Antibody Fv design against a DUF3601 domain-containing protein

The site on this DUF3601 domain-containing protein, from a Gammaproteobacteria bacterium, mixes helical acidic residues with aromatic and aliphatic side chains. The chemical problem is to cover the nonpolar patches while giving partners to any charged groups that lose their water. Every structure and effect described here comes from computation, and none has been confirmed by experiment.

Target sequence: MFNKRRNKPMTNRKLMSEYYKPDGGVAKIYQVVNNLDERDAYYSIVYKDKDGVRIGTEDFPYKSIHYVEDAAENWTLGIKQLLHS

Starting Fv: VH: DVQLQESGPSLVKPSQTLSLTCSVTGDSKYQNSWSWIRKFPGNRLEYMGYVYLSGSSYYNPSLKSRISITRDTSKNQYYLDLNSVTTEDTATYYCANRLGIYWGQGTLVTVSA VL: DIVLTQSPATLSVTPGNSVSLSCRASQSVGNHLHWYQQKSHESPRLLIKFANQRESGIPSRFSGSGSGTDFTLSINSVETEDFGMYFCQQSYSGPYTFGGGTKLEIK

Folding the sequences together gives this model.
Amino acid sequence: MFNKRRNKPMTNRKLMSEYYKPDGGVAKIYQVVNNLDERDAYYSIVYKDKDGVRIGTEDFPYKSIHYVEDAAENWTLGIKQLLHS
Amino acid sequence: DVQLQESGPSLVKPSQTLSLTCSVTGDSKYQNSWSWIRKFPGNRLEYMGYVYLSGSSYYNPSLKSRISITRDTSKNQYYLDLNSVTTEDTATYYCANRLGIYWGQGTLVTVSA
Amino acid sequence: DIVLTQSPATLSVTPGNSVSLSCRASQSVGNHLHWYQQKSHESPRLLIKFANQRESGIPSRFSGSGSGTDFTLSINSVETEDFGMYFCQQSYSGPYTFGGGTKLEIK
Repeated sequence: MFNKRRNKPMTNRKLMSEYYKPDGGVAKIYQVVNNLDERDAYYSIVYKDKDGVRIGTEDFPYKSIHYVEDAAENWTLGIKQLLHS
Repeated sequence: DVQLQESGPSLVKPSQTLSLTCSVTGDSKYQNSWSWIRKFPGNRLEYMGYVYLSGSSYYNPSLKSRISITRDTSKNQYYLDLNSVTTEDTATYYCANRLGIYWGQGTLVTVSA
Repeated sequence: DIVLTQSPATLSVTPGNSVSLSCRASQSVGNHLHWYQQKSHESPRLLIKFANQRESGIPSRFSGSGSGTDFTLSINSVETEDFGMYFCQQSYSGPYTFGGGTKLEIK
């Protein structure tokens, strides 16, 4: 049966981890893969405030998962600030 | 506040597995990765690796075939297993959070026949 | 691995004088360079994070500077409690690495 979700973007994303601030804000780390081609994969962080509102997204092409997990944790500790656009 | 304490054997024979526990007390839910670091005689420090909140781990490549860092979040404990030890693994072992804000007091482990 | 070279290996100072400790990275680490103090029989203590950010509870006589490959820890008016080992550590690239240390001792 045709699934309406088959019309999703060509990218798929997989939640890898979540990092929480004391106030309830969260950084969610995703691996983003275009058409299941892992050579096109990159990591991305989606930041949400304590109310679940998305407050930013940051893409990390050519960075390891360790680099990205460090960045998310640094944000939860107040070391890393998000850029406003 | 957050407090860390290492526990485990102080003497291990060559070829055996060194197993240490880090027990974490206090308000630790906002520290998302935990590390093991060792200090050799002669004041050389080595960052051994860490475990993320996700359960995935990063290991120093020099130790990759021998090291395992795991966690039990229900007990708030973090573990180091280092296989096939030699006398060159004699060191003081510390647990810490990834950014080094909190440290245990350290435990000296001697590897000797 | 990123190699951190600390100099001098030993620094003798009379209390009240000021000193600077050097850490040089084999490749750029941006500002991901941290400074620790370790006194005899104690655990390392974080002094400066991200090159120049003093950790909570660290006296203002400690300051850090630099970026990229050249970093300095400065101690203004050294006190007797400051003697011990000082290490730099990078968190830019895995594996994280420490410098070889500088021993600060009484002259």

The prefixes H: and L: mark the binder's heavy and light chains, and unprefixed residues belong to the target. Numbering runs sequentially along each chain. The starting Fv, which has no reliable pose on the target, is the first working design.

1. The first candidate combines H:Y30L in CDR-H1, H:S54N in CDR-H2 and L:S91T in CDR-L3, and is predicted to bind more weakly than the working design. It trades an aromatic ring for an aliphatic side chain and enlarges two polar residues. Neither Fv docks convincingly, so contacts cannot explain the loss.

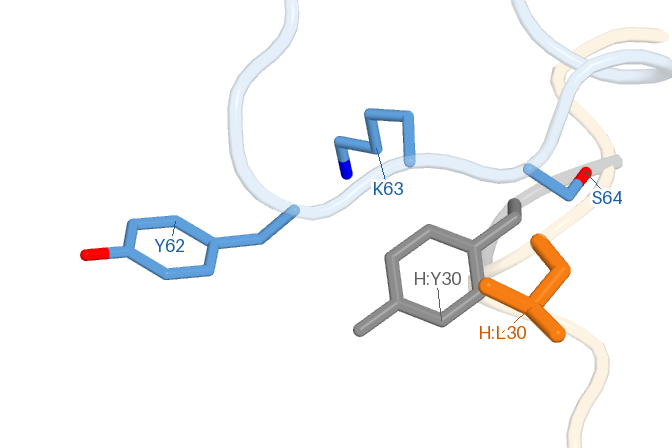
H:Y30L near Tyr62, Lys63 and Ser64, with the old binder overlaid on the new pose; close-ups show old side chains gray, new ones orange and target residues blue. Only one of the repeated predictions is pictured each time, with dashes for its possible hydrogen bonds; the text follows the consensus of the predictions, so the two can differ.

2. Making H:Y30L with H:S57A in CDR-H2 and H:R98K in CDR-H3 is binding-neutral in the model. Lysine preserves the positive charge, but with the pose still unsettled, the tie says little about whether it can replace arginine. The working design stays.

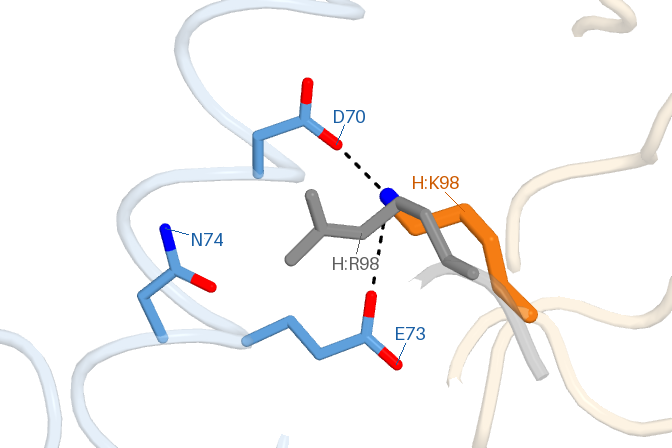
H:R98K with target residues Asp70, Glu73 and Asn74.

3. From what the model says, H:S33Q in CDR-H1, together with H:R98T and L:Y92F in the CDR3 loops, likely diminishes binding. The set lengthens a small polar residue and removes a charge and a hydroxyl. No dependable interface shows which change matters.

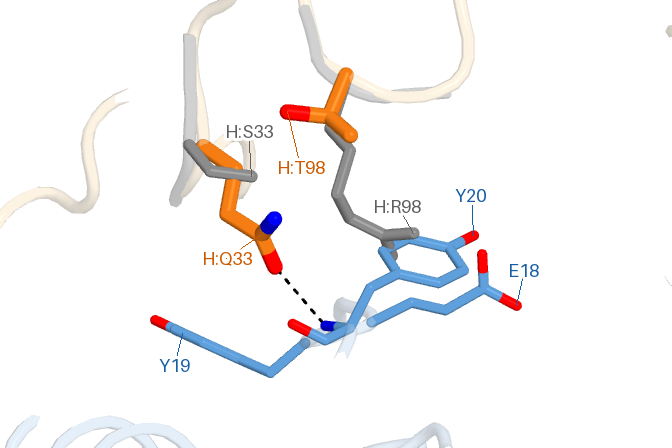
H:R98T and H:S33Q with Glu18, Tyr19 and Tyr20, the old binder overlaid on the new pose.

4. With H:Y52R in CDR-H2, H:L99Y in CDR-H3 and L:Y96F in CDR-L3, the Fv is expected to bind more weakly than the working design. Arginine might seem a natural partner for an acidic surface, yet this combination yields no trustworthy pose.

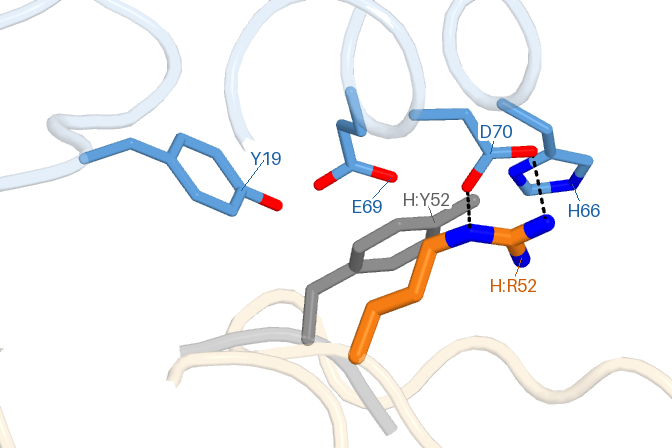
H:Y52R with Tyr19, His66, Glu69 and Asp70.

5. Pairing H:Y52R and L:Y96F with H:Q31F in CDR-H1 hinders predicted binding. The placement remains uncertain. The mutations shared with candidate 4 come under suspicion, though neither is tested alone.

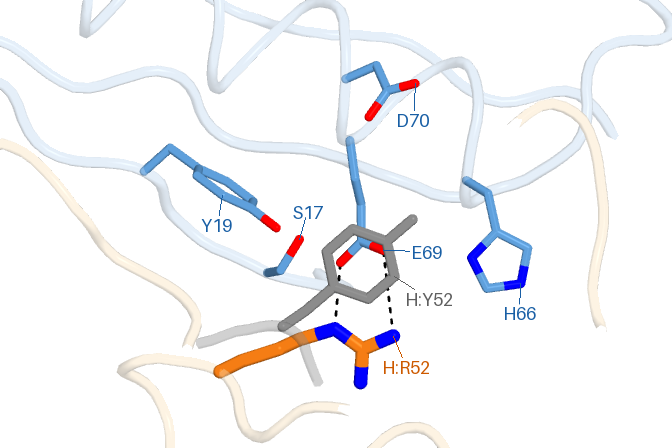
H:Y52R with Ser17, Tyr19, His66, Glu69 and Asp70.

6. The model suggests that H:S54E and H:S56L in CDR-H2, with L:Y92N, likely weaken binding. An added carboxylate could be repelled by the target's acids, but there is no credible pose to support that explanation.

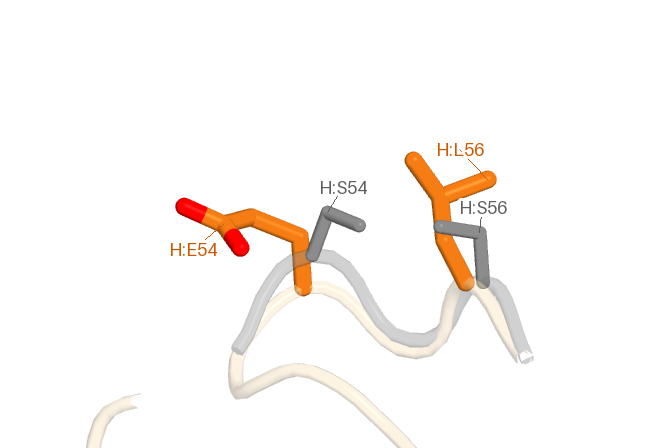
H:S54E and H:S56L, the old binder overlaid on the new pose, with no target residue close enough to draw.

7. A candidate carrying H:S54P and H:Y58I, both in CDR-H2, is predicted to bind less well than the working design. Proline constrains the backbone, and both mutations remove hydroxyls. Docking stays unresolved, leaving the cause unknown and the starting Fv in place.

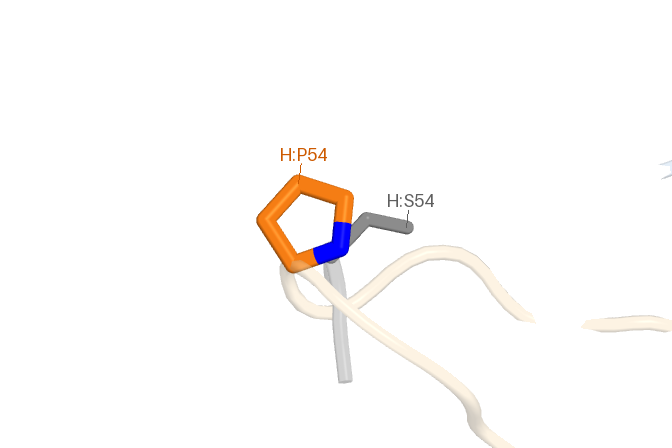
H:S54P, the old binder overlaid on the new pose, with no target residue close enough to draw.

8. Combining H:Y30L with H:L53N in CDR-H2 helps predicted binding. A defined pose emerges, with H:Leu30 resting against Pro22. H:Asn53 lies against Tyr19, hydrogen-bonds to it through its own backbone, and also bonds to the backbone of Glu18. An amide plausibly suits this exposed stretch of main chain better than leucine does. H:Y30L produced no gain in candidates 1 and 2, so it may depend on its companion here. Both mutations enter the working design.

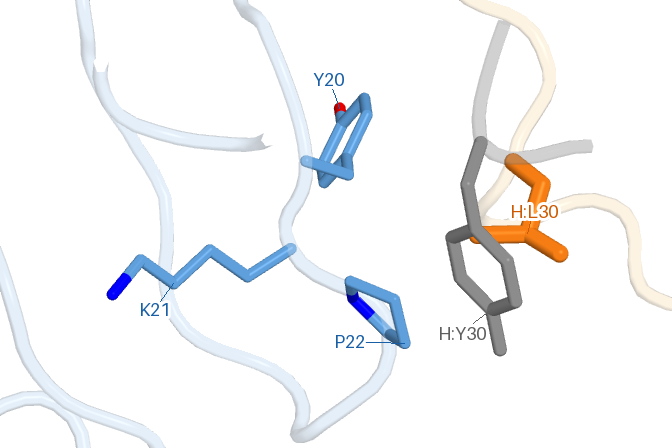
H:Y30L with Tyr20, Lys21 and Pro22.

9. According to the model, H:N32H in CDR-H1, with H:S56R and H:Y58R in CDR-H2, likely reduces binding. H:His32 keeps the asparagine's contacts with Tyr19, Tyr20 and Glu73 but loses its hydrogen bond to Thr76. H:Arg56 exchanges the serine's bond to His66 for contacts with Met16 and Ile65 and a salt bridge to Glu69. H:Arg58 meets His66 and pairs with Asp70, where tyrosine had no steady contact. However, the pose shifts and H:Asn53 loses its hold on Glu18 and Tyr19, which may outweigh the new salt bridges. The set is dropped.

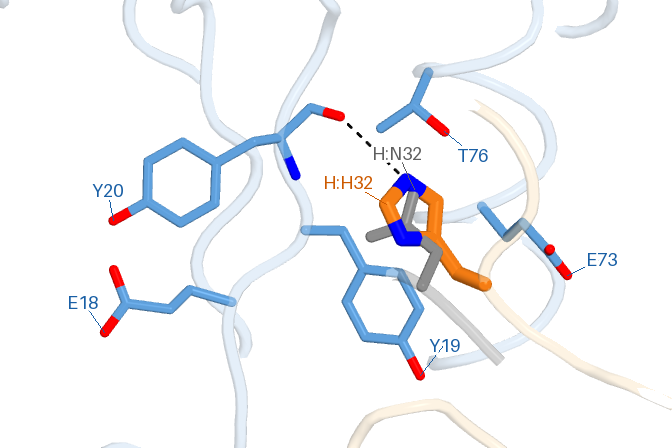
H:N32H with Glu18, Tyr19, Tyr20, Glu73 and Thr76.

10. With H:N32H, H:Y52H and H:L99I, one in each heavy-chain CDR, the Fv is predicted to bind more strongly than the working design. H:His32 leaves the asparagine's partners and settles against Leu77. H:His52 gives up the tyrosine's contact with Asp70, stays against His66 and Glu69, and hydrogen-bonds to His66, while H:Tyr50 picks up a bond to Asp70. H:Ile99 retains the leucine's contact with Leu77 and also reaches Ile79.

Elsewhere, H:Leu30 now touches Leu77 and H:Gln31 bonds to the Tyr20 backbone, although H:Asn53 loses its hydrogen bonds and H:Ser54 its backbone bond to Glu69. Fuller burial of Leu77 and Ile79 may explain the net gain. All three mutations are carried forward, with the credit undivided.

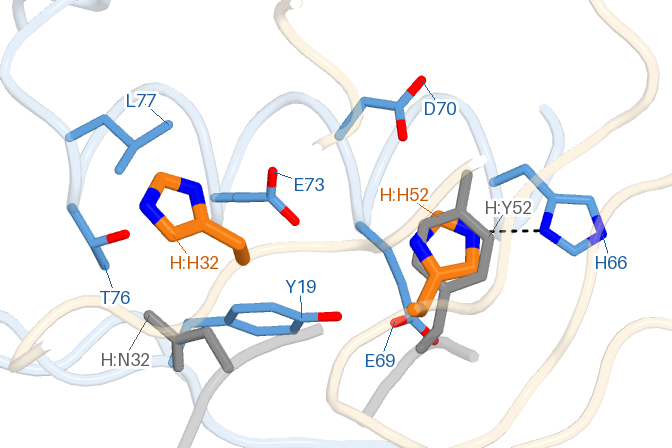
H:Y52H and H:N32H with Tyr19, His66, Glu69, Asp70, Glu73, Thr76 and Leu77.

11. Introducing H:S57A and H:R98G severely hinders predicted binding. The Fv no longer has a reliable pose. H:Ser57 only grazes His66 in the working design, whereas H:Arg98 forms salt bridges with Asp70 and Glu73 and hydrogen-bonds to Asn74 and the Asp70 backbone. Glycine offers no such side chain and may loosen CDR-H3, making it the likelier cause. Neither mutation is kept.

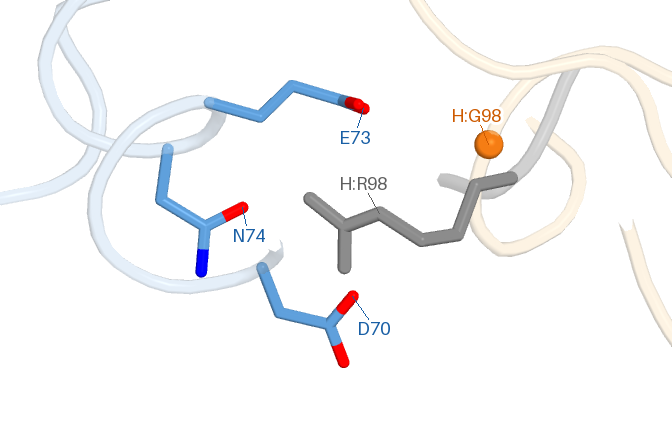
H:R98G with Asp70, Glu73 and Asn74, the variant overlaid on the earlier design's pose.

12. The model indicates that H:S54T with the reversion H:I99L likely diminishes binding sharply. These conservative changes leave no convincing pose. In the working design, H:Ser54 hydrogen-bonds to Glu69 and H:Ile99 covers Leu77 and Ile79. Threonine's methyl might crowd the polar contact, and leucine might miss Ile79. Candidate 8 docks with leucine here, so the reversion alone is not an obvious explanation. The working design stands.

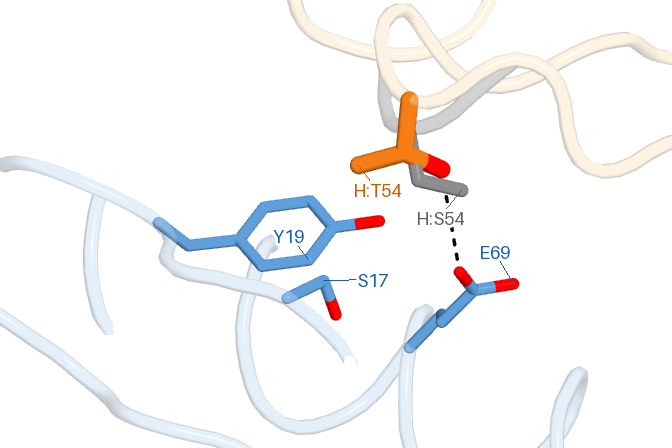
H:S54T with Ser17, Tyr19 and Glu69.

13. The candidate with H:S33H and H:N53F is expected to bind far more weakly than the working design. Its placement becomes uncertain. H:Ser33 ordinarily engages Glu73 through both hydroxyl and backbone, and H:Asn53 lies against Tyr19. Rings may be too bulky for either spot, and phenylalanine also removes polarity beside the target's strand. Both mutations are discarded.

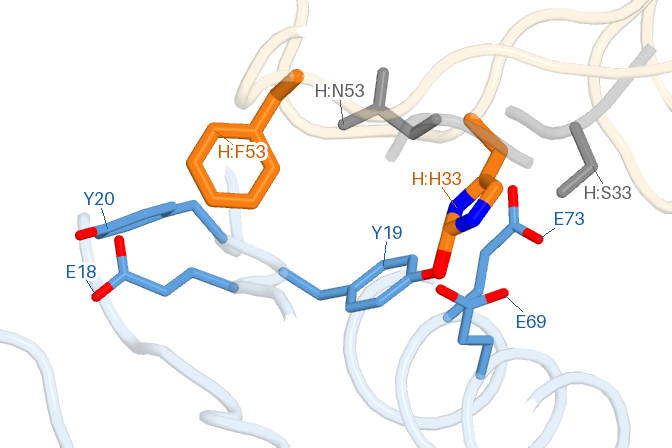
H:S33H and H:N53F with Glu18, Tyr19, Tyr20, Glu69 and Glu73.

14. Reverting H:L30Y while adding H:S33R greatly hinders modelled binding. H:Tyr30 keeps the leucine's contact with Pro22 but touches Lys21 in place of Leu77. H:Arg33 lies along Glu69 and replaces the serine's hydrogen bonds to Glu73 with salt bridges to Asp70 and Glu73. The pose moves: H:His32 gains contacts with Tyr19 and Tyr20, while H:Gln31 loses its bond to Tyr20 and H:Tyr50 leaves Asp70. The arginine may be displacing neighbors around acids that H:Arg98 already serves. The pair is rejected.

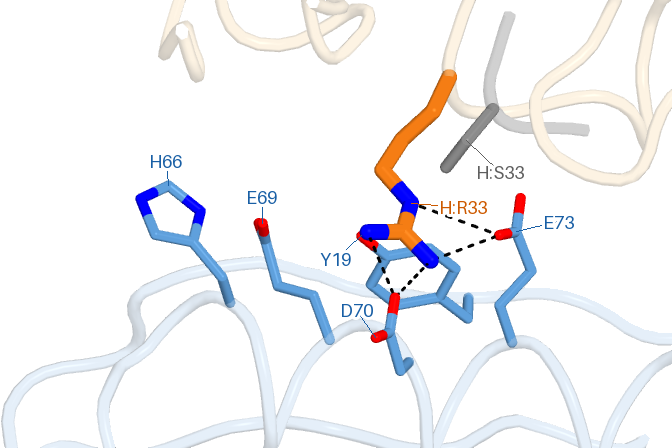
H:S33R with Tyr19, His66, Glu69, Asp70 and Glu73.

15. From what the model says, H:S28T and H:K29R in CDR-H1, together with H:S56R, likely enhance binding greatly. H:Thr28, like the serine before it, has no steady target contact, and H:Arg29 loses the lysine's faint touch on Pro22. Where H:Ser56 only brushes His66 and Glu69, H:Arg56 extends across Met16 and Ile65, hydrogen-bonds to the Met16 backbone and forms a salt bridge with Glu69.

Its long aliphatic stem and charged tip suit this mixed patch, making it the probable contributor, though it is not isolated. It makes similar contacts in candidate 9, so the accompanying residues appear to matter. All three mutations join the working design.

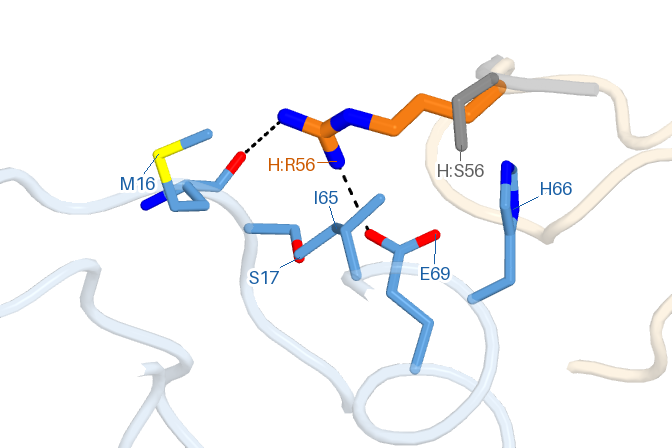
H:S56R with Met16, Ser17, Ile65, His66 and Glu69.

16. With H:S33N and L:Y92K, the Fv is predicted to bind far more weakly than the working design. No dependable pose survives. Asparagine may not reproduce the close fit of H:Ser33 to Glu73. L:Tyr92 hydrogen-bonds to Lys63 and rests on Tyr67, so lysine would remove the ring and put like charges together. Either could be responsible, and neither is retained.

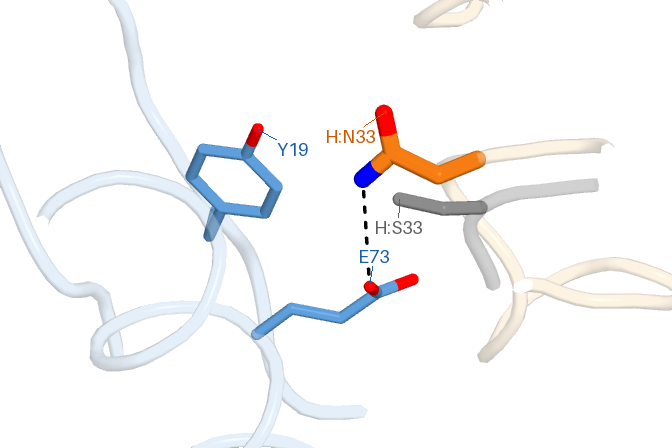
H:S33N with Tyr19 and Glu73.

Candidate 15 is the best design overall, with a confidently modelled interface and much stronger predicted binding than the start. It carries H:S28T, H:K29R, H:Y30L, H:N32H, H:Y52H, H:L53N, H:S56R and H:L99I, with the light chain unchanged.

Final Fv: VH: DVQLQESGPSLVKPSQTLSLTCSVTGDTRLQHSWSWIRKFPGNRLEYMGYVHNSGRSYYNPSLKSRISITRDTSKNQYYLDLNSVTTEDTATYYCANRIGIYWGQGTLVTVSA VL: DIVLTQSPATLSVTPGNSVSLSCRASQSVGNHLHWYQQKSHESPRLLIKFANQRESGIPSRFSGSGSGTDFTLSINSVETEDFGMYFCQQSYSGPYTFGGGTKLEIK

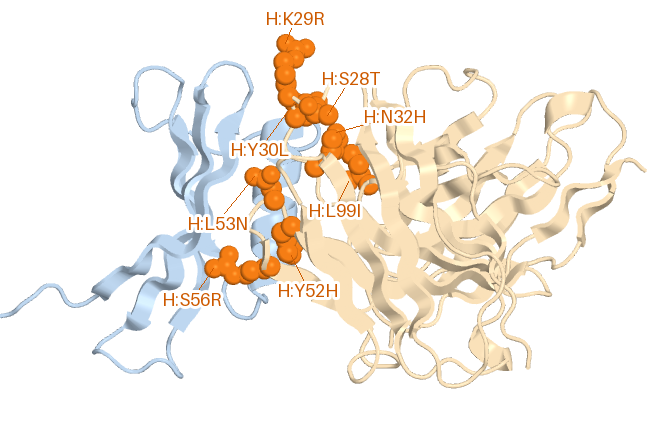
The whole final complex, with the target pale blue, the binder pale orange and side chains that differ from the start as orange spheres.

The predictions favor a binder that meets the acidic helix with well-placed hydrogen-bond donors. H:Arg98 spans Asp70, Glu73 and Asn74, while H:Arg56 pairs with Glu69 and covers Met16 and Ile65. Small serines at H:33 and H:54 bond to Glu73 and Glu69, and the hydroxyls of H:Tyr50 and L:Tyr96 serve Asp70.

Around this center, the models favor nonpolar and ring contacts: H:Leu30, H:His32, H:Ile99 and L:Phe50 over Pro22, Leu77 and Ile79; H:His52 and H:Tyr58 against His66; and L:Tyr92 against Tyr67 and Lys63. Amides at H:31 and H:53 meet Tyr20 and Tyr19.

Since every candidate combines mutations, the cautions are provisional. The predictions argue against enlarging H:Ser33 or H:Ser54, removing the charge at H:98, replacing L:Tyr92, and adding arginines whose salt bridges come at the expense of the existing pose.